User: The target is a putative hydrolase from Actinomycetes, possibly one domain of it.
Target sequence: MNGTVTVIEKGAVRVHSYMAPDDSLNVTTQLIETPARIVAVDAQYALGYADEVVAYAKGLGKPIDRLIVTHAHPDHFHGAARFGAPVHALPAVRDQIVAQGDAQDPTGTLVPVTDVTPTVEISPGTEVIDGVPFVFEALTGGEAADELVIRLPEQGVLVAQDLVYHATHLFLGNNDIDGWQRALDALAADTSYDTILAGHGLPATPAVYTELRGYLAAARELLGDDGEAYKKAILERYPSYGGPFLIDIGNQYLFGAQGA
The binder is a nanobody, numbered straight along the chain.
Starting sequence: QVQLVESVGGLVQPGDSLRLSCAASGPTRGIFAVAWFRQVPGKEREFVSHIFIDDSTYYADSVEGRFTISRDSAKRTVYLQMNTLAPEDTAAYYCAAIDFLGRGPIRESEAASWGQGTLVTVSS

Predicted structure:
Amino acid sequence: MNGTVTVIEKGAVRVHSYMAPDDSLNVTTQLIETPARIVAVDAQYALGYADEVVAYAKGLGKPIDRLIVTHAHPDHFHGAARFGAPVHALPAVRDQIVAQGDAQDPTGTLVPVTDVTPTVEISPGTEVIDGVPFVFEALTGGEAADELVIRLPEQGVLVAQDLVYHATHLFLGNNDIDGWQRALDALAADTSYDTILAGHGLPATPAVYTELRGYLAAARELLGDDGEAYKKAILERYPSYGGPFLIDIGNQYLFGAQGA
Amino acid sequence: QVQLVESVGGLVQPGDSLRLSCAASGPTRGIFAVAWFRQVPGKEREFVSHIFIDDSTYYADSVEGRFTISRDSAKRTVYLQMNTLAPEDTAAYYCAAIDFLGRGPIRESEAASWGQGTLVTVSS
């Protein structure tokens, strides 16, 4: 297996956090194993890594009840069809996925938009799945225009996905550092969650909020009108972080009219 | 849609060098690489080389060691330096915009948009 799995025991629930290698941006899929079912969260960028995490999930001996897509970045939804389960998302996220149309995965394999379009709408609120409360919360701004956060309050697990990166360079292409800081403040205000599942990187503790606020403050200081200068400076400030290509992607969104 | 314009090609002798450029205008958000392809009449377009926004490069076996791809982000231009040209390099050369992260060879059907092409002729 090329990805890394971290297993966290939480009573009636077992969390399997799958992290793809750096050549797929260290992107995660969270498998929430309840007594009889698995709830999958996000579907990988590379179809081969989606197949890997699906094979891992099948080895647990429980069906995948659903796949939840948390936001409309390709690294979270390209592999959706490989899960063989109904795809759930916020209506805004579905519309943003449809608007992107057909694509290719990181290896050039075609991803038709019809393969990845969510078919079940999520409304914010609480759903009990296999006896486990899942609290669905919609946020706007920050890393993306619309994000879904999932809380497992009985387990103290927060599925933050791309509102939280762990030891991984941040995608800033949504150009909303202030919104991201506000989202982190809101997440950090509830201290009842000791396990924070990142969209990029390994599972974290609440200490990650201070790290992320620091990174975003550094980025605000260092961002100017020159993406290459920003990249050099932020890499120097965080030399051990993974996912440096996320800086390049973000720069293309922030400064795209300036480069080929 | 990003617009791509290739430089004028030319007629050269075997062993000569030629440099092509591909200038980009319009929106480049979501474009992660620029690729060169070439087409001999009666054949499919074949992948030549690409360069990503992090400056990583990849070459088809037939041109590796002879061709060099580079970019100048300030000028929004990608270059193909073609050295040691031979008659089999005679083709229409096209640049193409790539909106995915794949680092290997790219098929014609996978490009997001295309330049209009430029003819390079190496005399036989």
Structures and outcomes alike are computed, not measured: each verdict on binding is a model's estimate from the interface it predicts. The starting design is the first incumbent. Round one is Ile31Val, in CDR1. Does this variant retain, exceed or fall short of the incumbent's binding?

Advisor: It is predicted to retain it, so the incumbent stays. Ile31 holds the target's Gln252 through a backbone hydrogen bond, and Val31 does the same. Since the side chain isn't what makes that bond, trimming it plausibly costs little. Nearby, the binder's Leu101 trades packing on the target's Pro106 for a backbone hydrogen bond to Tyr45.

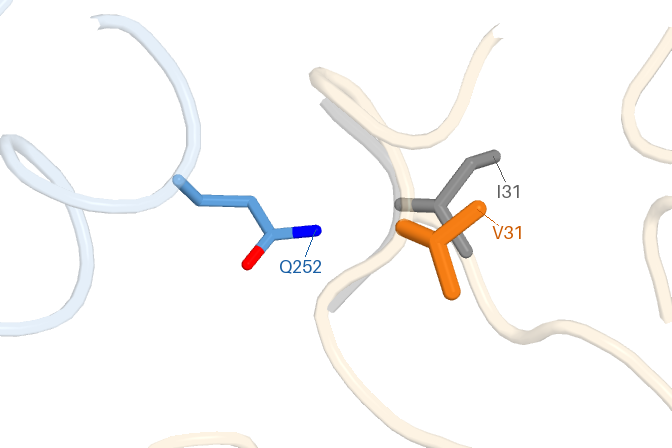
Ile31Val in close-up, with the old side chain gray, the new one orange and the target's Gln252 blue. Each close-up shows one of several predicted models, with close polar atoms joined by dashes; only those that persist from model to model count as bonds in the text.

User: Next, Leu101Trp with Gly102Val, both in CDR3. What is the pair likely to do to binding?

Advisor: Likely diminish it, by the model's estimate; the incumbent stays. Leu101 packs on the target's Tyr45, Pro106 and Phe245, while Gly102 pairs backbone to backbone with Pro106. With the mutations, the model finds no placement it trusts, so there are no new contacts to read. Both new side chains are bulkier, and crowding is a fair guess, but the round can't say which one matters.

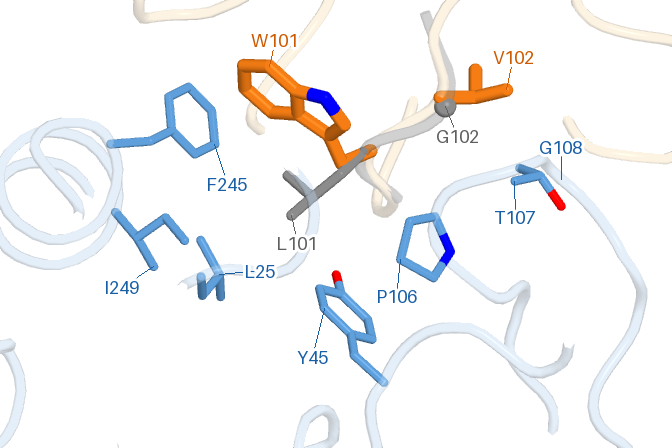
Leu101Trp and Gly102Val laid onto the earlier design's pose, near the target's Tyr45, Pro106 and Phe245.

User: Would you be able to tell me whether Ile53Arg in CDR2, together with Leu101Ile in CDR3, damages the interface?

Advisor: Yes, predicted binding suffers, and the incumbent stays. Ile53 lies against Phe245, Asp248 and Gln252 on a target helix; Leu101 covers Tyr45, Pro106 and Phe245. The variant's pose is too uncertain to show what replaces those contacts. Arg53 might have been hoped to pair with Asp248, but a long charged chain probably suits Phe245 less well than a greasy one. Leu101Ile may share the blame.

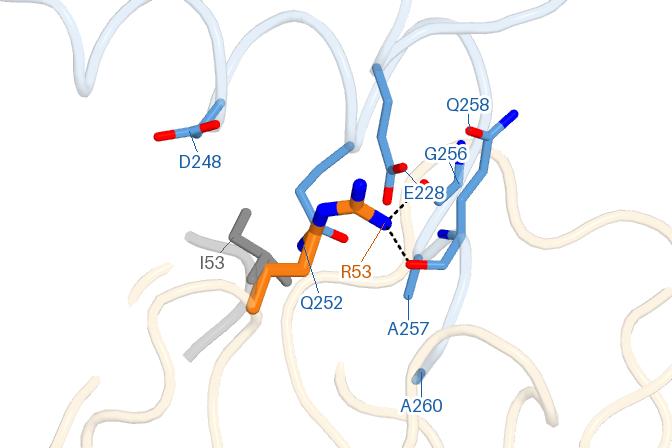
Ile53Arg in close-up, with the target's Asp248, Gln252 and Gly256 among the residues drawn.

User: Now Thr28Tyr in CDR1 with Glu110Asp in CDR3. Does the pair make the binder stick better to the target?

Advisor: Yes, it is predicted to improve binding, and the double mutant becomes the incumbent. Residue 28 keeps its backbone hydrogen bond to Gln252, and the tyrosine adds packing on that same residue. Position 110 stays at the fringe, near Gln104 and Gly108, with either acid. The binder's Phe32 now reaches Tyr253 and Ile53 reaches Ile249, although Gly102 loses its backbone bond to Pro106. Tyrosine's larger surface is a likely contributor, but the two mutations aren't separated.

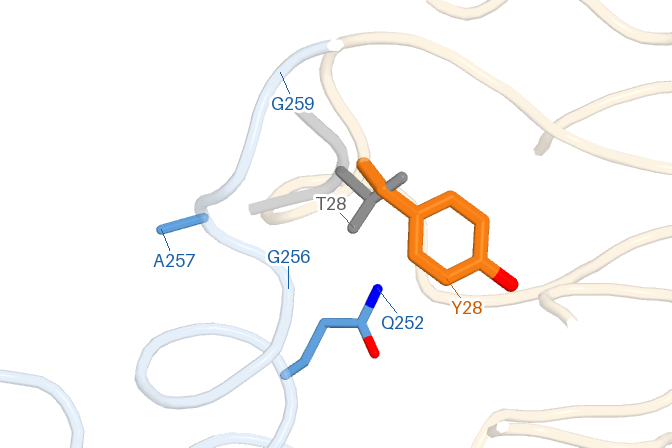
Thr28Tyr in close-up, with the target's Gln252, Gly256, Ala257 and Gly259.

User: On that new incumbent, take Val34Met in CDR1 and Phe100Met in CDR3. After these mutations, is binding to the target going down?

Advisor: Yes, it is predicted to go down, and by a lot; the incumbent stays. Val34 has no steady contact with the target, while Phe100 packs on Gln104, Pro106 and Gly108. The model can't place the variant with confidence, so its contacts explain nothing, and the damage can't be pinned on either methionine.

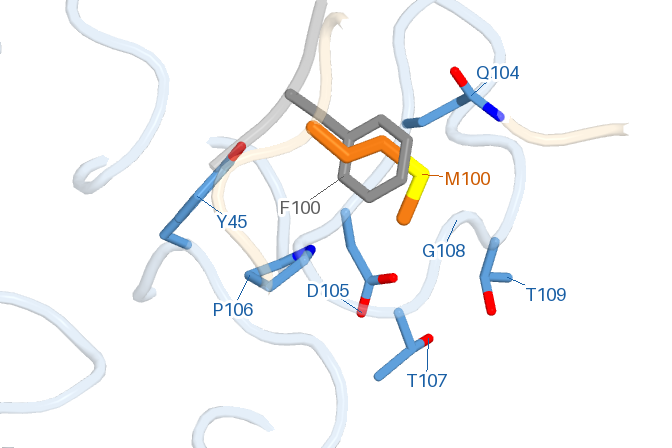
Phe100Met laid onto the earlier design's pose, beside the target's Gln104, Pro106 and Gly108.

User: Assume Pro27Asp in CDR1 and Glu108Ala in CDR3 are introduced. Is binding predicted to drop?

Advisor: No, it's predicted to rise, and this pair is carried forward. Neither position touches the target steadily, before or after. The one recorded gain is next door, where the binder's Arg29 now packs on Gly256. That is a thin explanation for the improvement, and nothing here shows which mutation brings it.

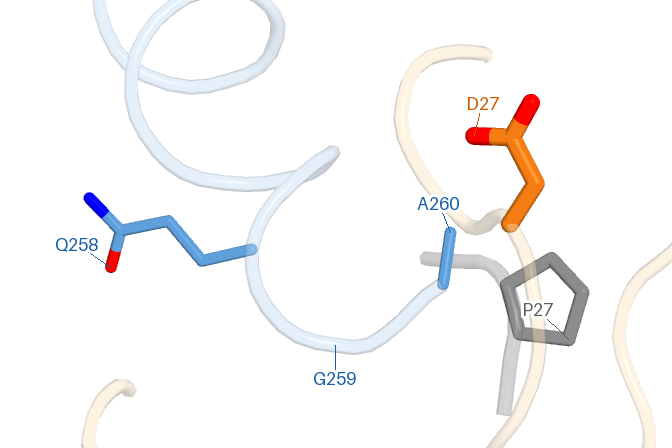
Pro27Asp in close-up, with the target's Gln258, Gly259 and Ala260.

User: Asp27Tyr and Tyr28Phe, neighbors in CDR1. Does this variant keep up with the incumbent, beat it or fall short?

Advisor: It falls far short in the predictions, and the incumbent stays. Asp27 has no steady contact, but Tyr28 packs on Gln252 and Gly256 and hydrogen-bonds to Gln252 through its backbone. No reliable pose emerges for the variant. Phenylalanine lacks only tyrosine's hydroxyl, and the old contacts give that group no bond of its own, so they don't account for so large a loss. Asp27Tyr could be behind it, or the combination.

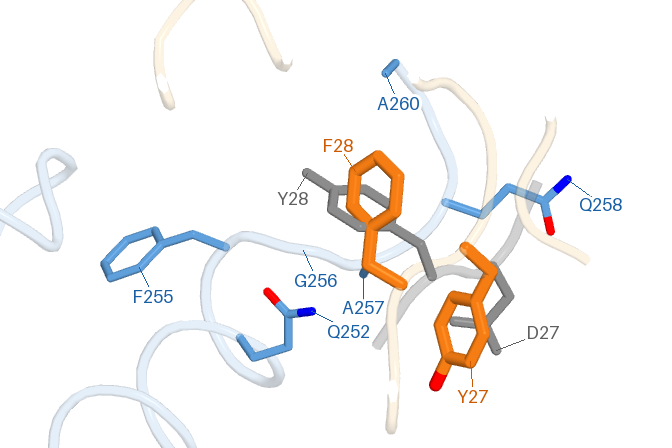
Asp27Tyr and Tyr28Phe in close-up, with the target's Gln252, Gly256 and Ala257 among the residues drawn.

User: What's Tyr28Arg in CDR1, paired with Asp54Ala in CDR2, likely to do to binding?

Advisor: Likely weaken it severely, as modelled, so the incumbent stays. Arg28 packs on Gly256 and Ala260 but gives up both the packing on Gln252 and the backbone bond to it. Ala54 still packs on Phe245, as Asp54 does. The whole pose shifts: the binder's Gly30 picks up a backbone pairing with Gln252, while Arg71 loses a salt bridge with Glu228. Swapping an aromatic ring for a charged chain may hurt at 28, but the alanine isn't cleared.

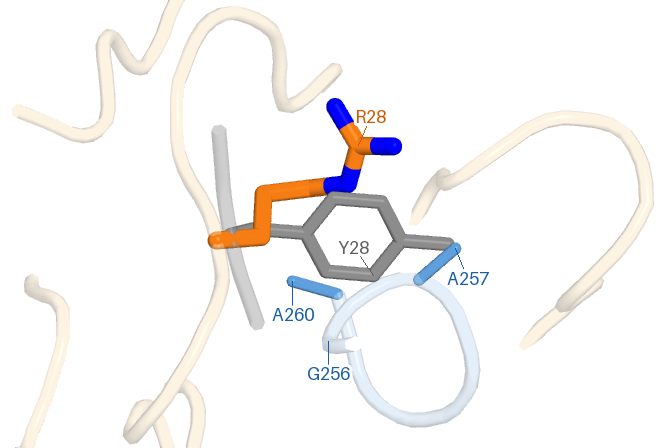
Tyr28Arg, with the old binder laid onto the new pose, near the target's Gly256, Ala257 and Ala260.

User: Does the interface suffer from Phe32Leu in CDR1 plus Phe100Ile in CDR3?

Advisor: Yes, binding is predicted to suffer, and the incumbent stays. Phe32 packs on Ile249 and Tyr253; Leu32 only grazes Ile249. At 100, isoleucine keeps Gln104 and Pro106 but drops Asp105 and Gly108. The binder's Arg76 gains a hydrogen bond to the backbone of Gln258, which evidently doesn't compensate. Leucine's smaller, non-aromatic side chain probably covers the helix less well, though the two changes come together.

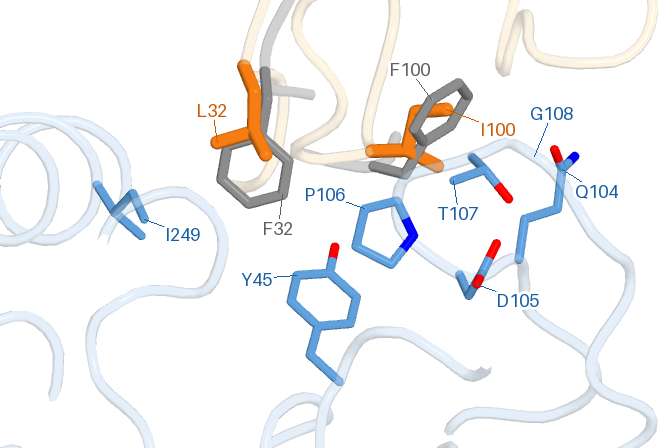
Phe32Leu and Phe100Ile in close-up, with the target's Ile249, Gln104 and Pro106 among the residues drawn.

User: I'd value your view on Asp54Leu in CDR2, alone this time: does it make the binder stick better?

Advisor: No, it makes predicted binding much worse, and the incumbent stays. Asp54 packs on Phe245, so a greasy leucine looks reasonable on paper. Yet the model loses confidence in the pose, and no contacts remain to say why. With a single mutation, at least, the loss belongs to this position.

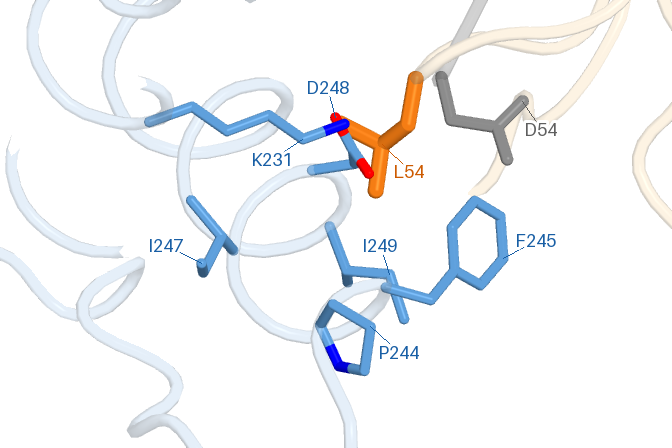
Asp54Leu laid onto the earlier design's pose, with the target's Phe245, Asp248 and Ile249 among the residues drawn.

User: And Phe100Tyr in CDR3, also alone: does binding go down?

Advisor: Yes, it is predicted to go down, so the incumbent stays. Tyr100 still packs on Gln104 and Gly108 but no longer on Asp105 or Pro106, and the binder's Phe32 lets go of Tyr253. Arg76 again gains its bond to the backbone of Gln258. The extra hydroxyl makes the ring larger and more polar, which may fit this spot poorly.

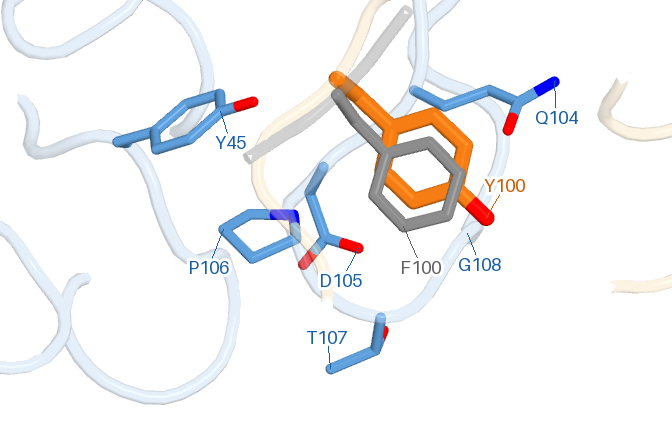
Phe100Tyr in close-up, with the target's Gln104, Asp105, Pro106 and Gly108 among the residues drawn.

User: Suppose Phe32Tyr in CDR1 and Asp110Leu in CDR3 go in together. Is a drop predicted?

Advisor: Yes, a drop is predicted, and the incumbent stays. The contacts alone would suggest otherwise: Tyr32 keeps the packing on Ile249 and Tyr253 and adds a hydrogen bond to Tyr253, while Leu110 packs on Gln104, which Asp110 merely skirts. So the contacts don't explain the result, and neither mutation can be singled out.

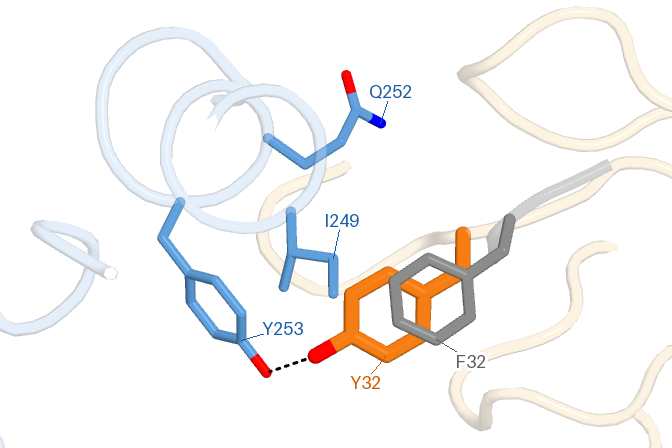
Phe32Tyr in close-up, with the target's Ile249, Gln252 and Tyr253.

User: Phe100Trp with Ser109Leu, both in CDR3. Does the variant hold level with the incumbent, surpass it or fall below?

Advisor: It falls below in the predictions, and the incumbent stays. Trp100 packs on Gln104, Pro106, Thr107 and Gly108 and hydrogen-bonds to Gln104, losing only Asp105. Leu109 gives up Ser109's slight touch on Gln104. More contact at 100 doesn't bring better predicted binding here; tryptophan's bulk may strain the fit, but Ser109Leu could also contribute.

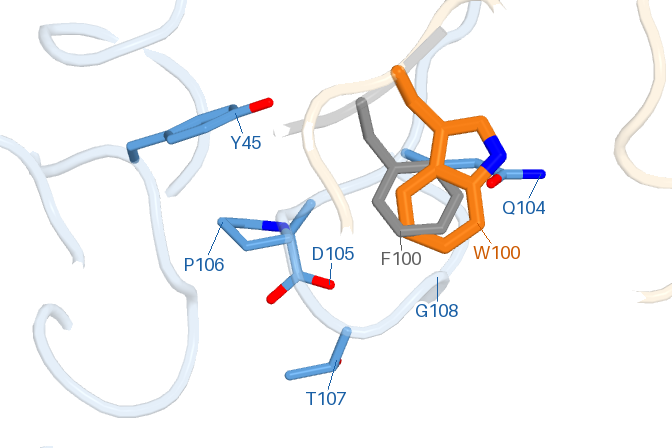
Phe100Trp in close-up, with the target's Gln104, Pro106, Thr107 and Gly108 among the residues drawn.

User: What is Phe100Met likely to do on its own, on the present incumbent?

Advisor: Likely enhance binding, by prediction, and it becomes the incumbent. Met100 packs on Ala103 and Gln104, giving up Asp105, Pro106 and Gly108. The pose shifts with it: Gly30 pairs with Gln252 backbone to backbone, Phe52 packs on Phe245, and Arg103 gains a backbone hydrogen bond to Gln104, while Tyr28 leaves Gln252. A slimmer side chain than an aromatic ring may allow this new seating. The same methionine accompanied a large loss beside Val34Met, which makes Val34Met a suspect there, but the background was different too.

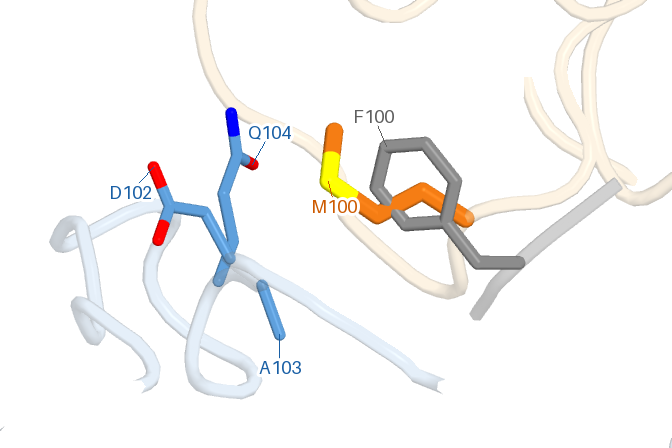
Phe100Met, with the old binder laid onto the new pose, near the target's Asp102, Ala103 and Gln104.

User: Would Arg29Val, in CDR1, damage the interface of this new incumbent?

Advisor: Yes, predicted binding suffers badly, and the incumbent stays. Arg29 packs on Tyr253, Phe255, Gly256 and Ala257; Val29 keeps all but Phe255. The pose moves, however, and Gly30 loses Gln252, Met100 loses Ala103 and Arg103 loses its backbone bond to Gln104. Asp54 also ends up close to the target's Asp248, a like charge. Valine is probably too short to do the arginine's job.

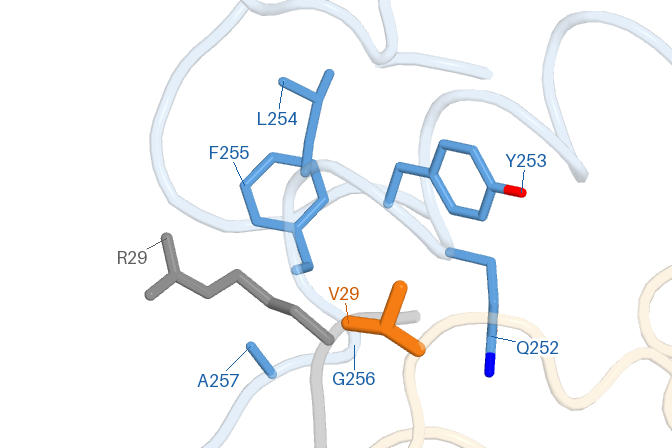
Arg29Val in close-up, with the target's Tyr253, Phe255, Gly256 and Ala257 among the residues drawn.

User: Tyr28Leu in CDR1 and Pro105Glu in CDR3: does the pair make the binder stick better?

Advisor: No, it makes predicted binding worse, and the incumbent stays. Tyr28 packs on Gly256 and pairs with it backbone to backbone. Leu28 packs on Gly256 and Ala257 but loses that pairing, which may be part of the cost. Glu105 keeps the backbone hydrogen bond to Gln104 that Pro105 makes, so its contacts show no clear harm, though its role isn't isolated.

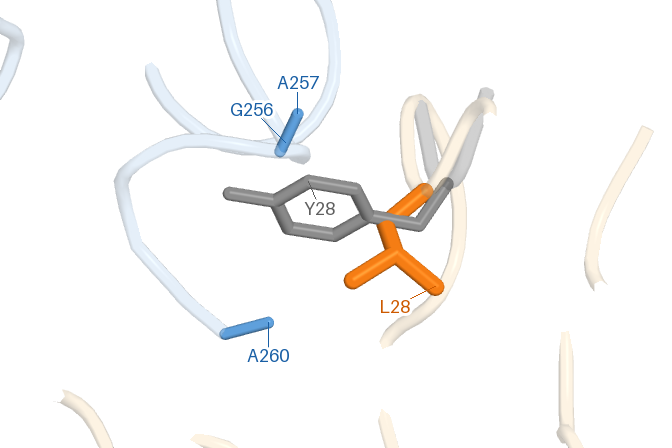
Tyr28Leu in close-up, with the target's Gly256, Ala257 and Ala260.

User: Which design stands at the end?

Advisor: The one that gained Phe100Met on its own. It differs from the start by Pro27Asp, Thr28Tyr, Phe100Met, Glu108Ala and Glu110Asp, and is predicted to bind far better, with moderate confidence in its interface.
Final sequence: QVQLVESVGGLVQPGDSLRLSCAASGDYRGIFAVAWFRQVPGKEREFVSHIFIDDSTYYADSVEGRFTISRDSAKRTVYLQMNTLAPEDTAAYYCAAIDMLGRGPIRASDAASWGQGTLVTVSS

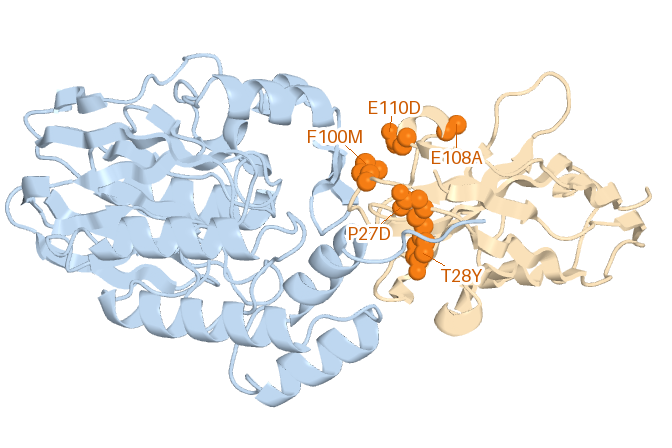
The whole final complex, target pale blue and binder pale orange, with the side chains that differ from the start as orange spheres.

User: So what does this target want from a binder?

Advisor: The predictions favor a CDR1 that grips the stretch from Ile249 to Ala257. Arg29 looks essential there: valine alone costs a great deal. Tyrosine is the best residue seen at 28, with phenylalanine, arginine and leucine all faring worse, though always beside another mutation. Phe32 also looks worth keeping, on similarly paired evidence. Position 31 works through its backbone and tolerates valine.

In CDR2, a greasy Ile53 suits Phe245 and its neighbors better than arginine seems to, and Asp54 should stay, even though the contacts don't say why.

In CDR3, position 100 wants a slim, greasy methionine beside Ala103 and Gln104. Tyrosine there is worse than phenylalanine; tryptophan and isoleucine also do poorly, but in company. Leu101 and Gly102 are best left alone, with the same caveat. Residues 103 to 105 hold Gln104 through their backbones, and Arg107 forms a salt bridge with Asp102, so that loop's shape and charge deserve care.

Above all, avoid judging a mutation by its contacts alone: Trp100 and Tyr32 each gain a hydrogen bond in variants predicted to bind worse.